# Sequence changes in a minibinder against a bacterial FAS1 domain-containing protein

The target was a bacterial FAS1 domain-containing protein.

Target sequence: MLNDSKVIITDIVGSNGVVHVIDKVLLPPSDSPEPAVSLPSVVDIAVDDGRFTTLVAALGAADLVETLSGPGPFTVFAPTDDAFNALPEGTVEGLLEDIPALTDVLTYHVVSGSVLAETVLGLDSATTLQGADVNISVMGSDVMLNDSKVIITDIVGSNGVVHVIDKVLMPPS

Starting binder sequence: SMVKILNIEGNKVTIEMGIGYMVILIQDPEKMSLSFKKELERELYKFVLEFKKEYGPKEANKMLKMVMKFVKYMMSQ

Modelled complex:
């Protein structure tokens, strides 16, 4: 009798390789249609939109998906994939190898509470979950968070609000 | 070059990723340690980002959704 209870990961060195080995990808265990009435969470909004793949993958790597899928309220300043692509080459890769630093960056995009665009316009700054402030200013008709422009506001989810930004927020220090 | 489930053979799922295959093989998911599950989760999200570099954000988002479903299943075991 064999006890084959094991998950194997292998690296393929020197190729455009594939990490092996897991037995199967299983669908979620649900035999019923989901109710169509609940609002998506702030994480679900980012996933469903399709412009925030780097943000969601980074949240997953930092073990933050469950937190931000939980009871909020959260306000998320969500940089697009284009915003991540504008970072110096290797920046995201470096952060993925330094989870504390990655967590600092990601939580700098999160404010506790439901902060609508109207409220943002009345503030000079907001304190992020990371602890440092983001500065809020108006440049012409644009709302700026530090040097990032808010391009879409007030995407309301079940546990908070998403505001789309065009540049990744980097915490001070 | 899209993310594609090629087949399911017993406990093996072969996924085509454009730069090779990611084969996910779970022989006994109930016996994976929490630390192994977390390391695998991190590697899967890092792989999504490598896939994004090669195939762009639209295709990577499809992969991301599959990874998130698998991670949710794996963590529930």

All structures and outcomes described here are computed predictions that have not been verified by experiment.

## Round 1: L25F and L64A

Binder L25, in strand 3, contacted target I22, while L64, in helix 2, lay against target T53, V56 and A57. The changes were predicted to be strongly deleterious. No reliable complex emerged, possibly because alanine left a hydrophobic gap or phenylalanine crowded the strand.

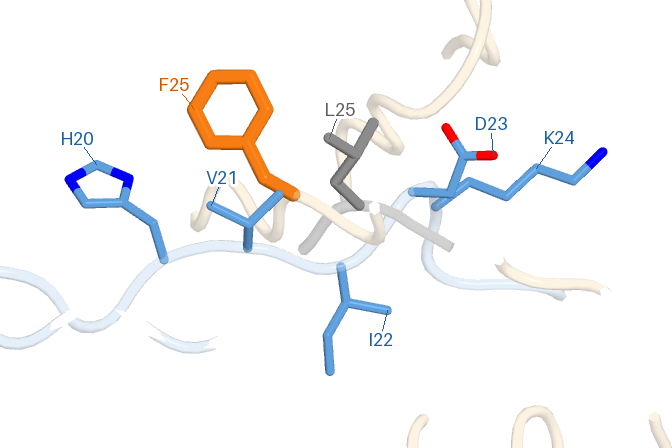
L25F overlaid on the parent pose near target I22, with the old side chain gray, the new one orange and target residues blue. Here and below, any dashes link polar atoms that lie close in one sampled model; the description keeps to bonds found in a majority of the models.

## Round 2: N61M and K65L

In binder helix 2, N61 hydrogen-bonded to target T53 and the backbone of target V47, a residue that binder K65 also touched. Predicted affinity decreased sharply. The binding mode became uncertain, perhaps because methionine cannot reproduce asparagine's hydrogen bonds.

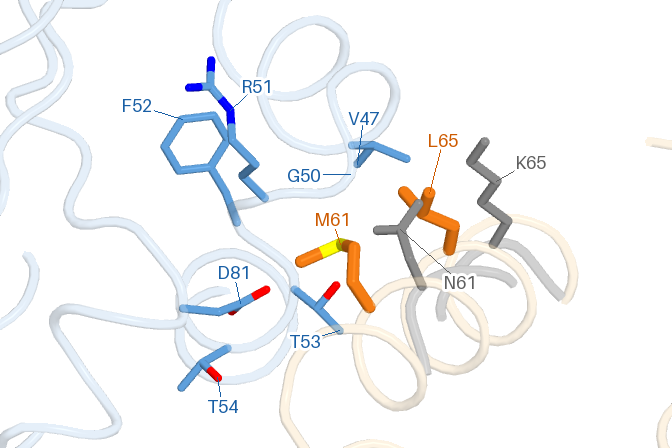
N61M and K65L overlaid on the parent pose near target V47 and T53.

## Round 3: D28N and Y45W

Binder loop residue D28 had no stable contact, whereas Y45, in helix 1, covered target A57, G60 and A61. The pair was predicted to be deleterious. Tryptophan reached target V56 instead of A61, and the binder shifted, gaining some contacts but losing helix 2 interactions with target T53, V56 and A57. The larger ring may have displaced that helix.

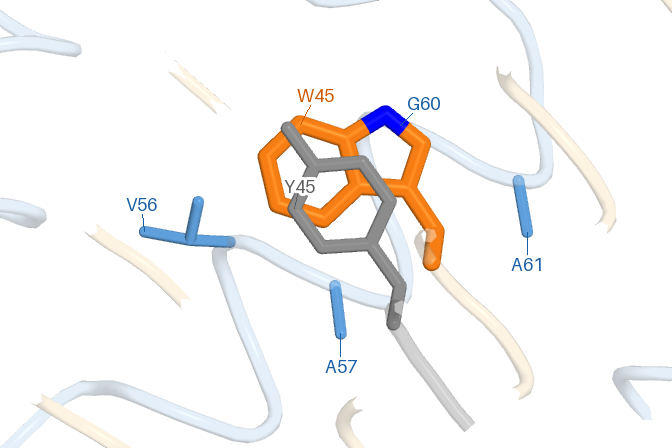
Y45W beside target V56, A57, G60 and A61.

## Round 4: Y21F and K31T

Binder Y21, in strand 3, grazed target V18 and V19, and loop residue K31 had no steady partner. The predicted effect was neutral, and the parent sequence was kept. The pose moved and neither replacement engaged the target, suggesting that the hydroxyl and charge had contributed little.

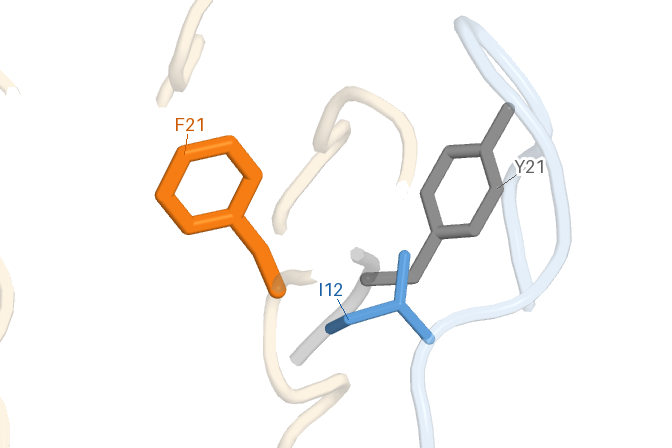
Y21F near target I12, with the parent overlaid on the new pose.

## Round 5: K52F and L64I

Binder K52, in helix 1, hydrogen-bonded to target T54 and touched D81; binder L64 rested on target T53, V56 and A57. This variant was far inferior by the score and could not be placed reliably. Phenylalanine may have suited the polar site poorly, or β-branched isoleucine may have disturbed helical packing.

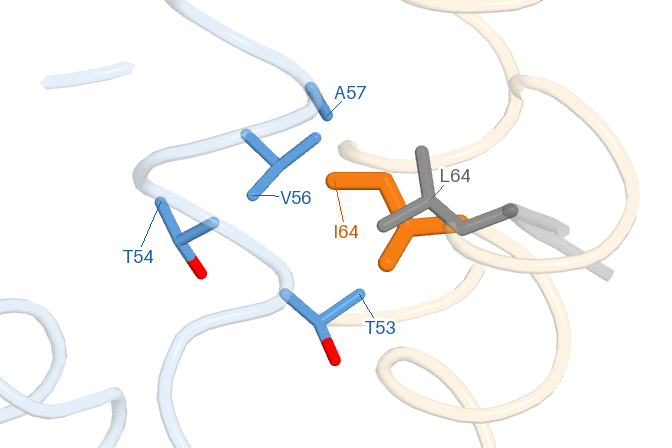
L64I overlaid on the parent pose near target T53, V56 and A57.

## Round 6: I19L and L49K

Binder I19 occupied a loop without lasting contacts, while L49, in helix 1, nestled among target T54, A57 and L96. The changes were predicted to be highly damaging. No dependable pose remained, plausibly reflecting the cost of burying lysine's charge in a largely nonpolar site.

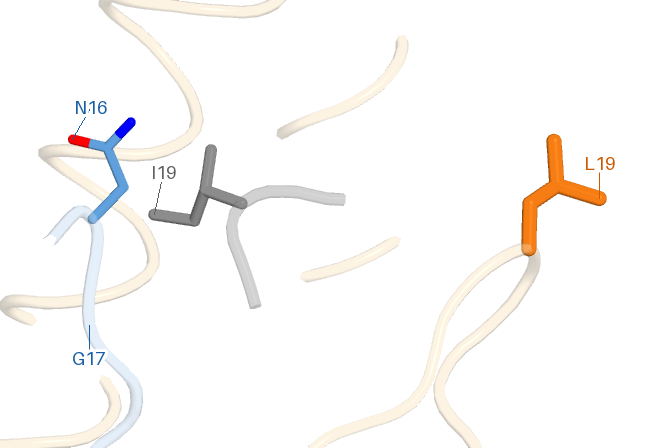
I19L overlaid on the parent pose near target N16 and G17.

## Round 7: K38M and M68F

Binder K38, in helix 1, formed a salt bridge with target D63, and M68, in helix 2, contacted target V47 and V56. A large decrease in predicted affinity followed. The interface was unresolved; either the lost charge pair or a rigid ring replacing flexible methionine could have been responsible.

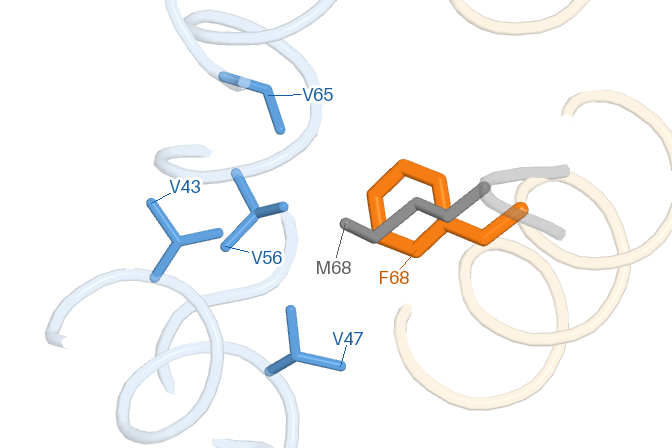
M68F overlaid on the parent pose near target V47 and V56.

## Round 8: I24F and N61S

Binder I24, in strand 3, brushed target V21, while N61 hydrogen-bonded to target V47 and T53. Predicted affinity decreased. In the altered pose, phenylalanine found no steady partner and serine only skimmed target V47, G50 and T53, probably being too short to preserve the hydrogen bonds.

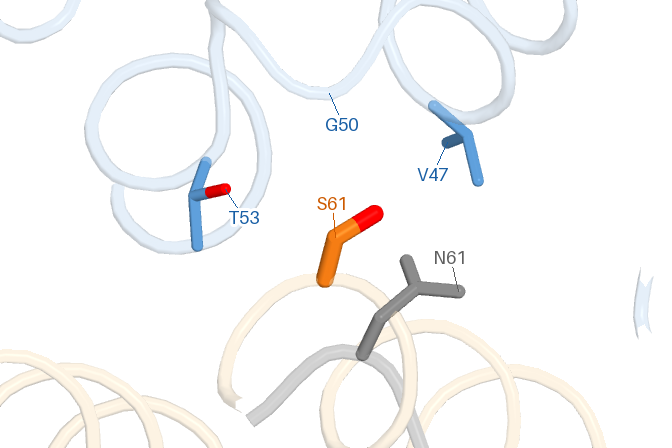
N61S near target V47, G50 and T53, with the parent overlaid on the new pose.

## Round 9: Q27E and E41K

Binder Q27, in strand 3, lightly touched target K6, and E41, in helix 1, sat near the similarly charged target D63. The pair was predicted to be beneficial, and the variant became the parent sequence. As the binder shifted, its K41 formed salt bridges with target D63 and E66, its K38 lost the D63 bridge, and its E27 made no stable contact. Replacing repulsion with attraction was the likely cause, although E41K was not tested alone.

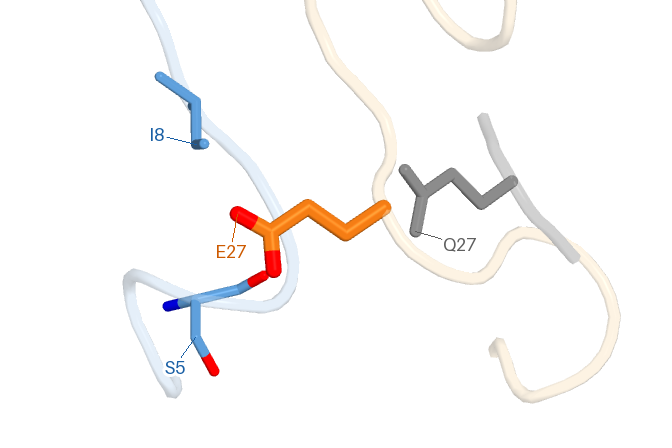
Q27E near target S5 and I8, with the previous parent overlaid on the new pose.

## Round 10: M22V and L64H

Binder M22, in strand 3, lacked a steady contact, while L64 still met target T53, V56 and A57. The combination was predicted to be severely damaging. It gave no trustworthy complex, perhaps because polar histidine fitted this mostly hydrophobic patch poorly.

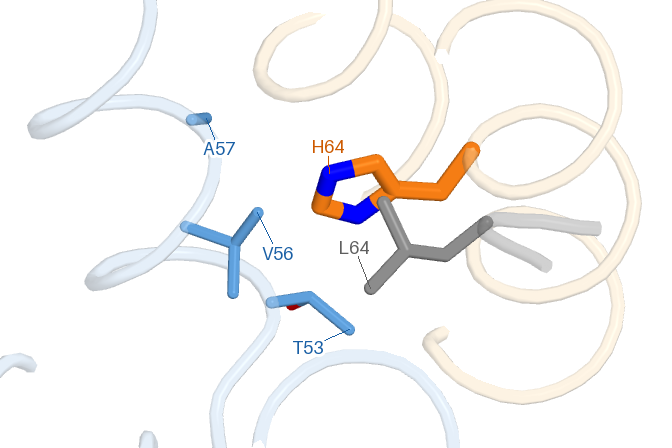
L64H beside target T53, V56 and A57.

## Round 11: I24K, Y45W and F47I

Binder I24 now lay along target V19, H20 and V21, with a backbone hydrogen bond to H20. In binder helix 1, Y45 covered target A57, G60 and A61, and F47 touched target I9. Predicted affinity decreased greatly. Binder K24 and I47 disengaged, while W45 additionally reached target V56. Helix 2 lost the same contacts as in round 3, again suggesting displacement by tryptophan.

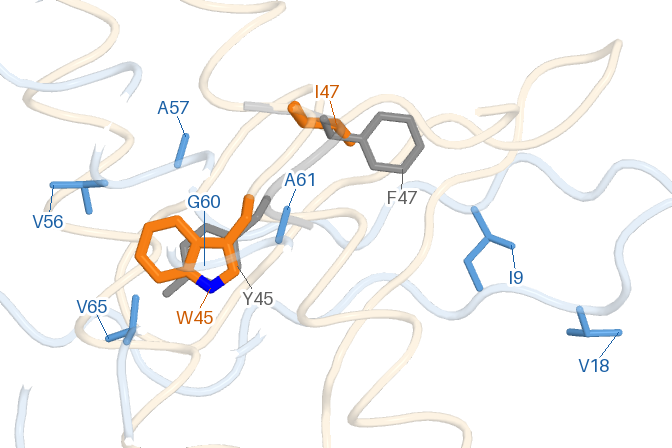
Y45W and F47I with target I9, V56, A57, G60 and A61.

## Round 12: K38R and F47Y

Binder K38 was only marginally in contact with target D63, and F47 leaned on target I9. Both changes together were predicted to be tolerated, but were not carried forward. Neither new residue held a contact, though a shift brought binder L6 against target L26, possibly compensating.

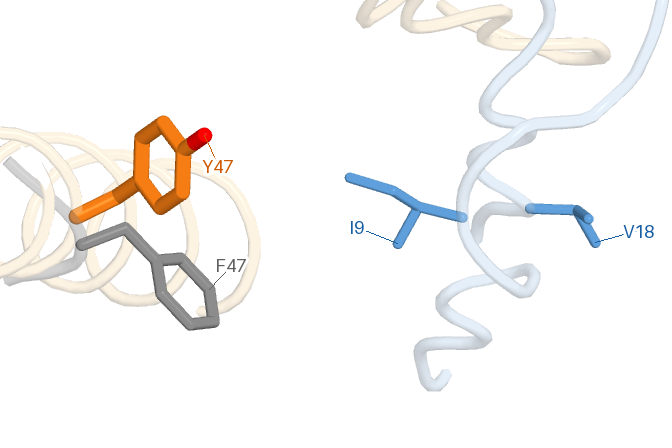
F47Y near target I9 and V18.

## Round 13: N11I, L25I and P57A

Binder N11, in strand 2, had no stable partner, L25 now contacted target I8, and P57, in helix 2, grazed target T53. The changes were predicted to be highly advantageous and entered the parent sequence. In the shifted binder, I11 remained unengaged, I25 brushed target G17 and V18, A57 brushed target T53 and D81, and K52 lost its hydrogen bond to target T54. These contacts did not explain the gain. Removing proline may have stabilized the helix, but no variant isolated that change.

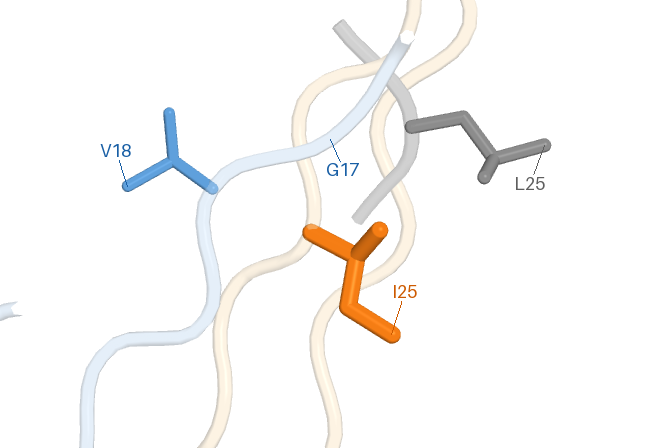
L25I near target G17 and V18, with the previous parent overlaid on the new pose.

## Round 14: E9D, E50K and K52A

Binder E9, in a loop, and E50, in helix 1, had no lasting contacts; K52 rested against target T53 and D81. Predicted affinity was essentially unchanged, so the parent sequence stood. None of the replacements engaged the target, implying that the K52 contacts were dispensable.

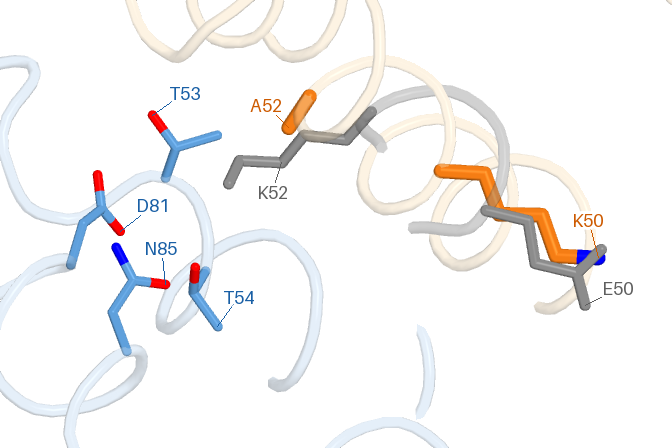
K52A and E50K near target T53, T54, D81 and N85.

## Round 15: E9D, I19V and M63Q

Binder loop residues E9 and I19 and helix 2 residue M63 all lacked steady target contacts. The changes were predicted to be neutral and were not retained. The new side chains also stayed unengaged, which probably explained the result.

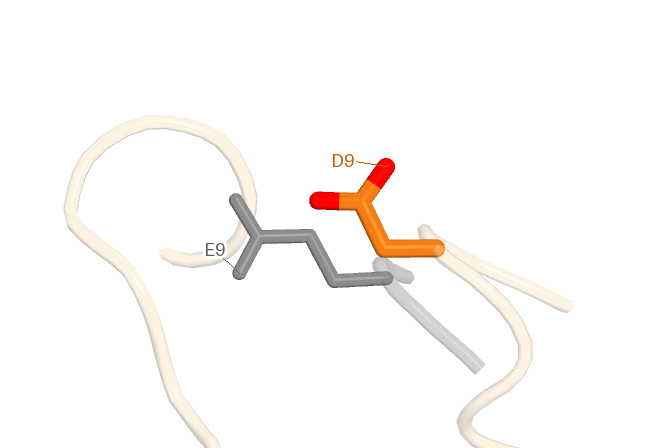
E9D, with no target residue close enough to be drawn.

## Round 16: K41Y, L64S and F70L

On the binder, K41 paired with target D63, L64 contacted target T53, V56 and A57, and F70, in helix 2, had no steady partner. By the score, the variant was greatly inferior. Its placement was uncertain, plausibly because it gave up both a salt bridge and hydrophobic packing.

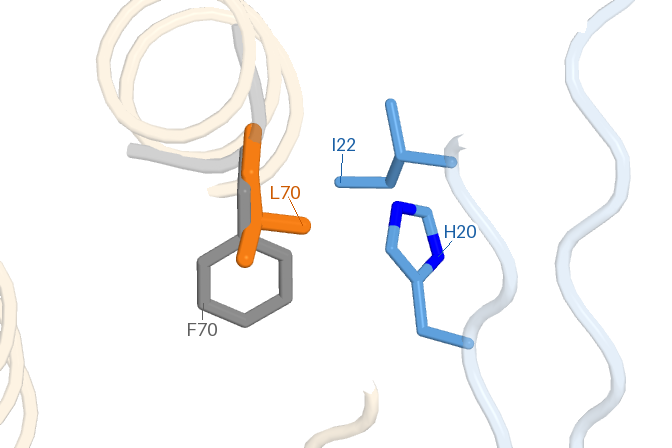
F70L overlaid on the parent pose near target H20 and I22.

## Round 17: G20H, K41H and M68V

Binder loop residue G20 skimmed target D23, K41 bridged to target D63, and M68 lay on target V47 and V56. The set was predicted to be strongly deleterious. In the repositioned binder, H20 grazed target S5 and D23, H41 disengaged, and the shorter V68 scarcely reached the two valines. New contacts, including a bridge from binder K38 to target D63, apparently failed to compensate.

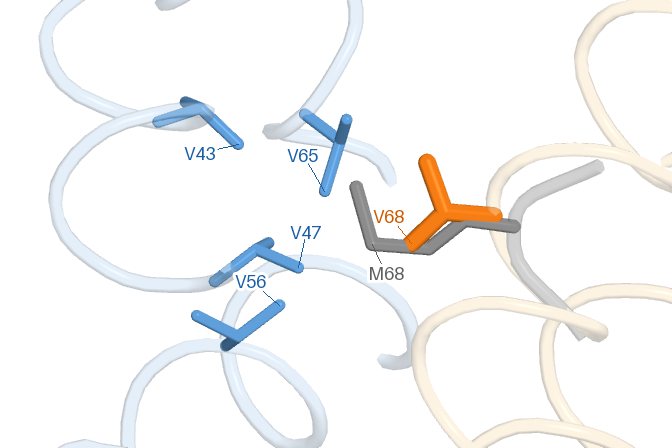
M68V near target V43, V47, V56 and V65.

## Final design and interface preferences

The best design came from round 13 and carried N11I, L25I, Q27E, E41K and P57A. It was far superior to the start by the score, with a confidently modelled interface.

Final binder sequence: SMVKILNIEGIKVTIEMGIGYMVIIIEDPEKMSLSFKKELKRELYKFVLEFKKEYGAKEANKMLKMVMKFVKYMMSQ

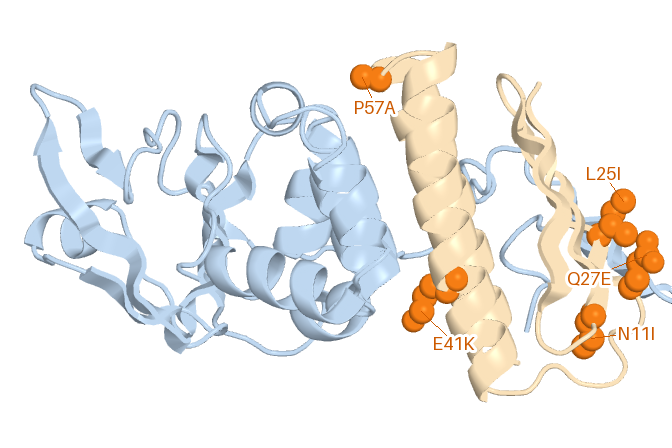
The final complex, with the target pale blue, the binder pale orange and side chains that differ from the start as orange spheres.

The predictions favored a hydrophobic core on two binder helices: tyrosine at 45 over target A57, G60 and A61, leucines at 49 and 64 around target A57, and methionine at 68 against target V47 and V56. Around it, they favored asparagine at 61 for hydrogen bonding and lysine at 41 facing target D63. Binder K46 and K53 also paired with target E97 and E93, and binder R42 and Y73 added packing, though these positions were never varied.

The predictions disfavored variants with tryptophan at binder position 45, a charge at 49, or any tested replacement of N61, L64 or M68, and they leaned against an acidic or uncharged residue at 41. Because changes always came in combination, each of these preferences remains an inference.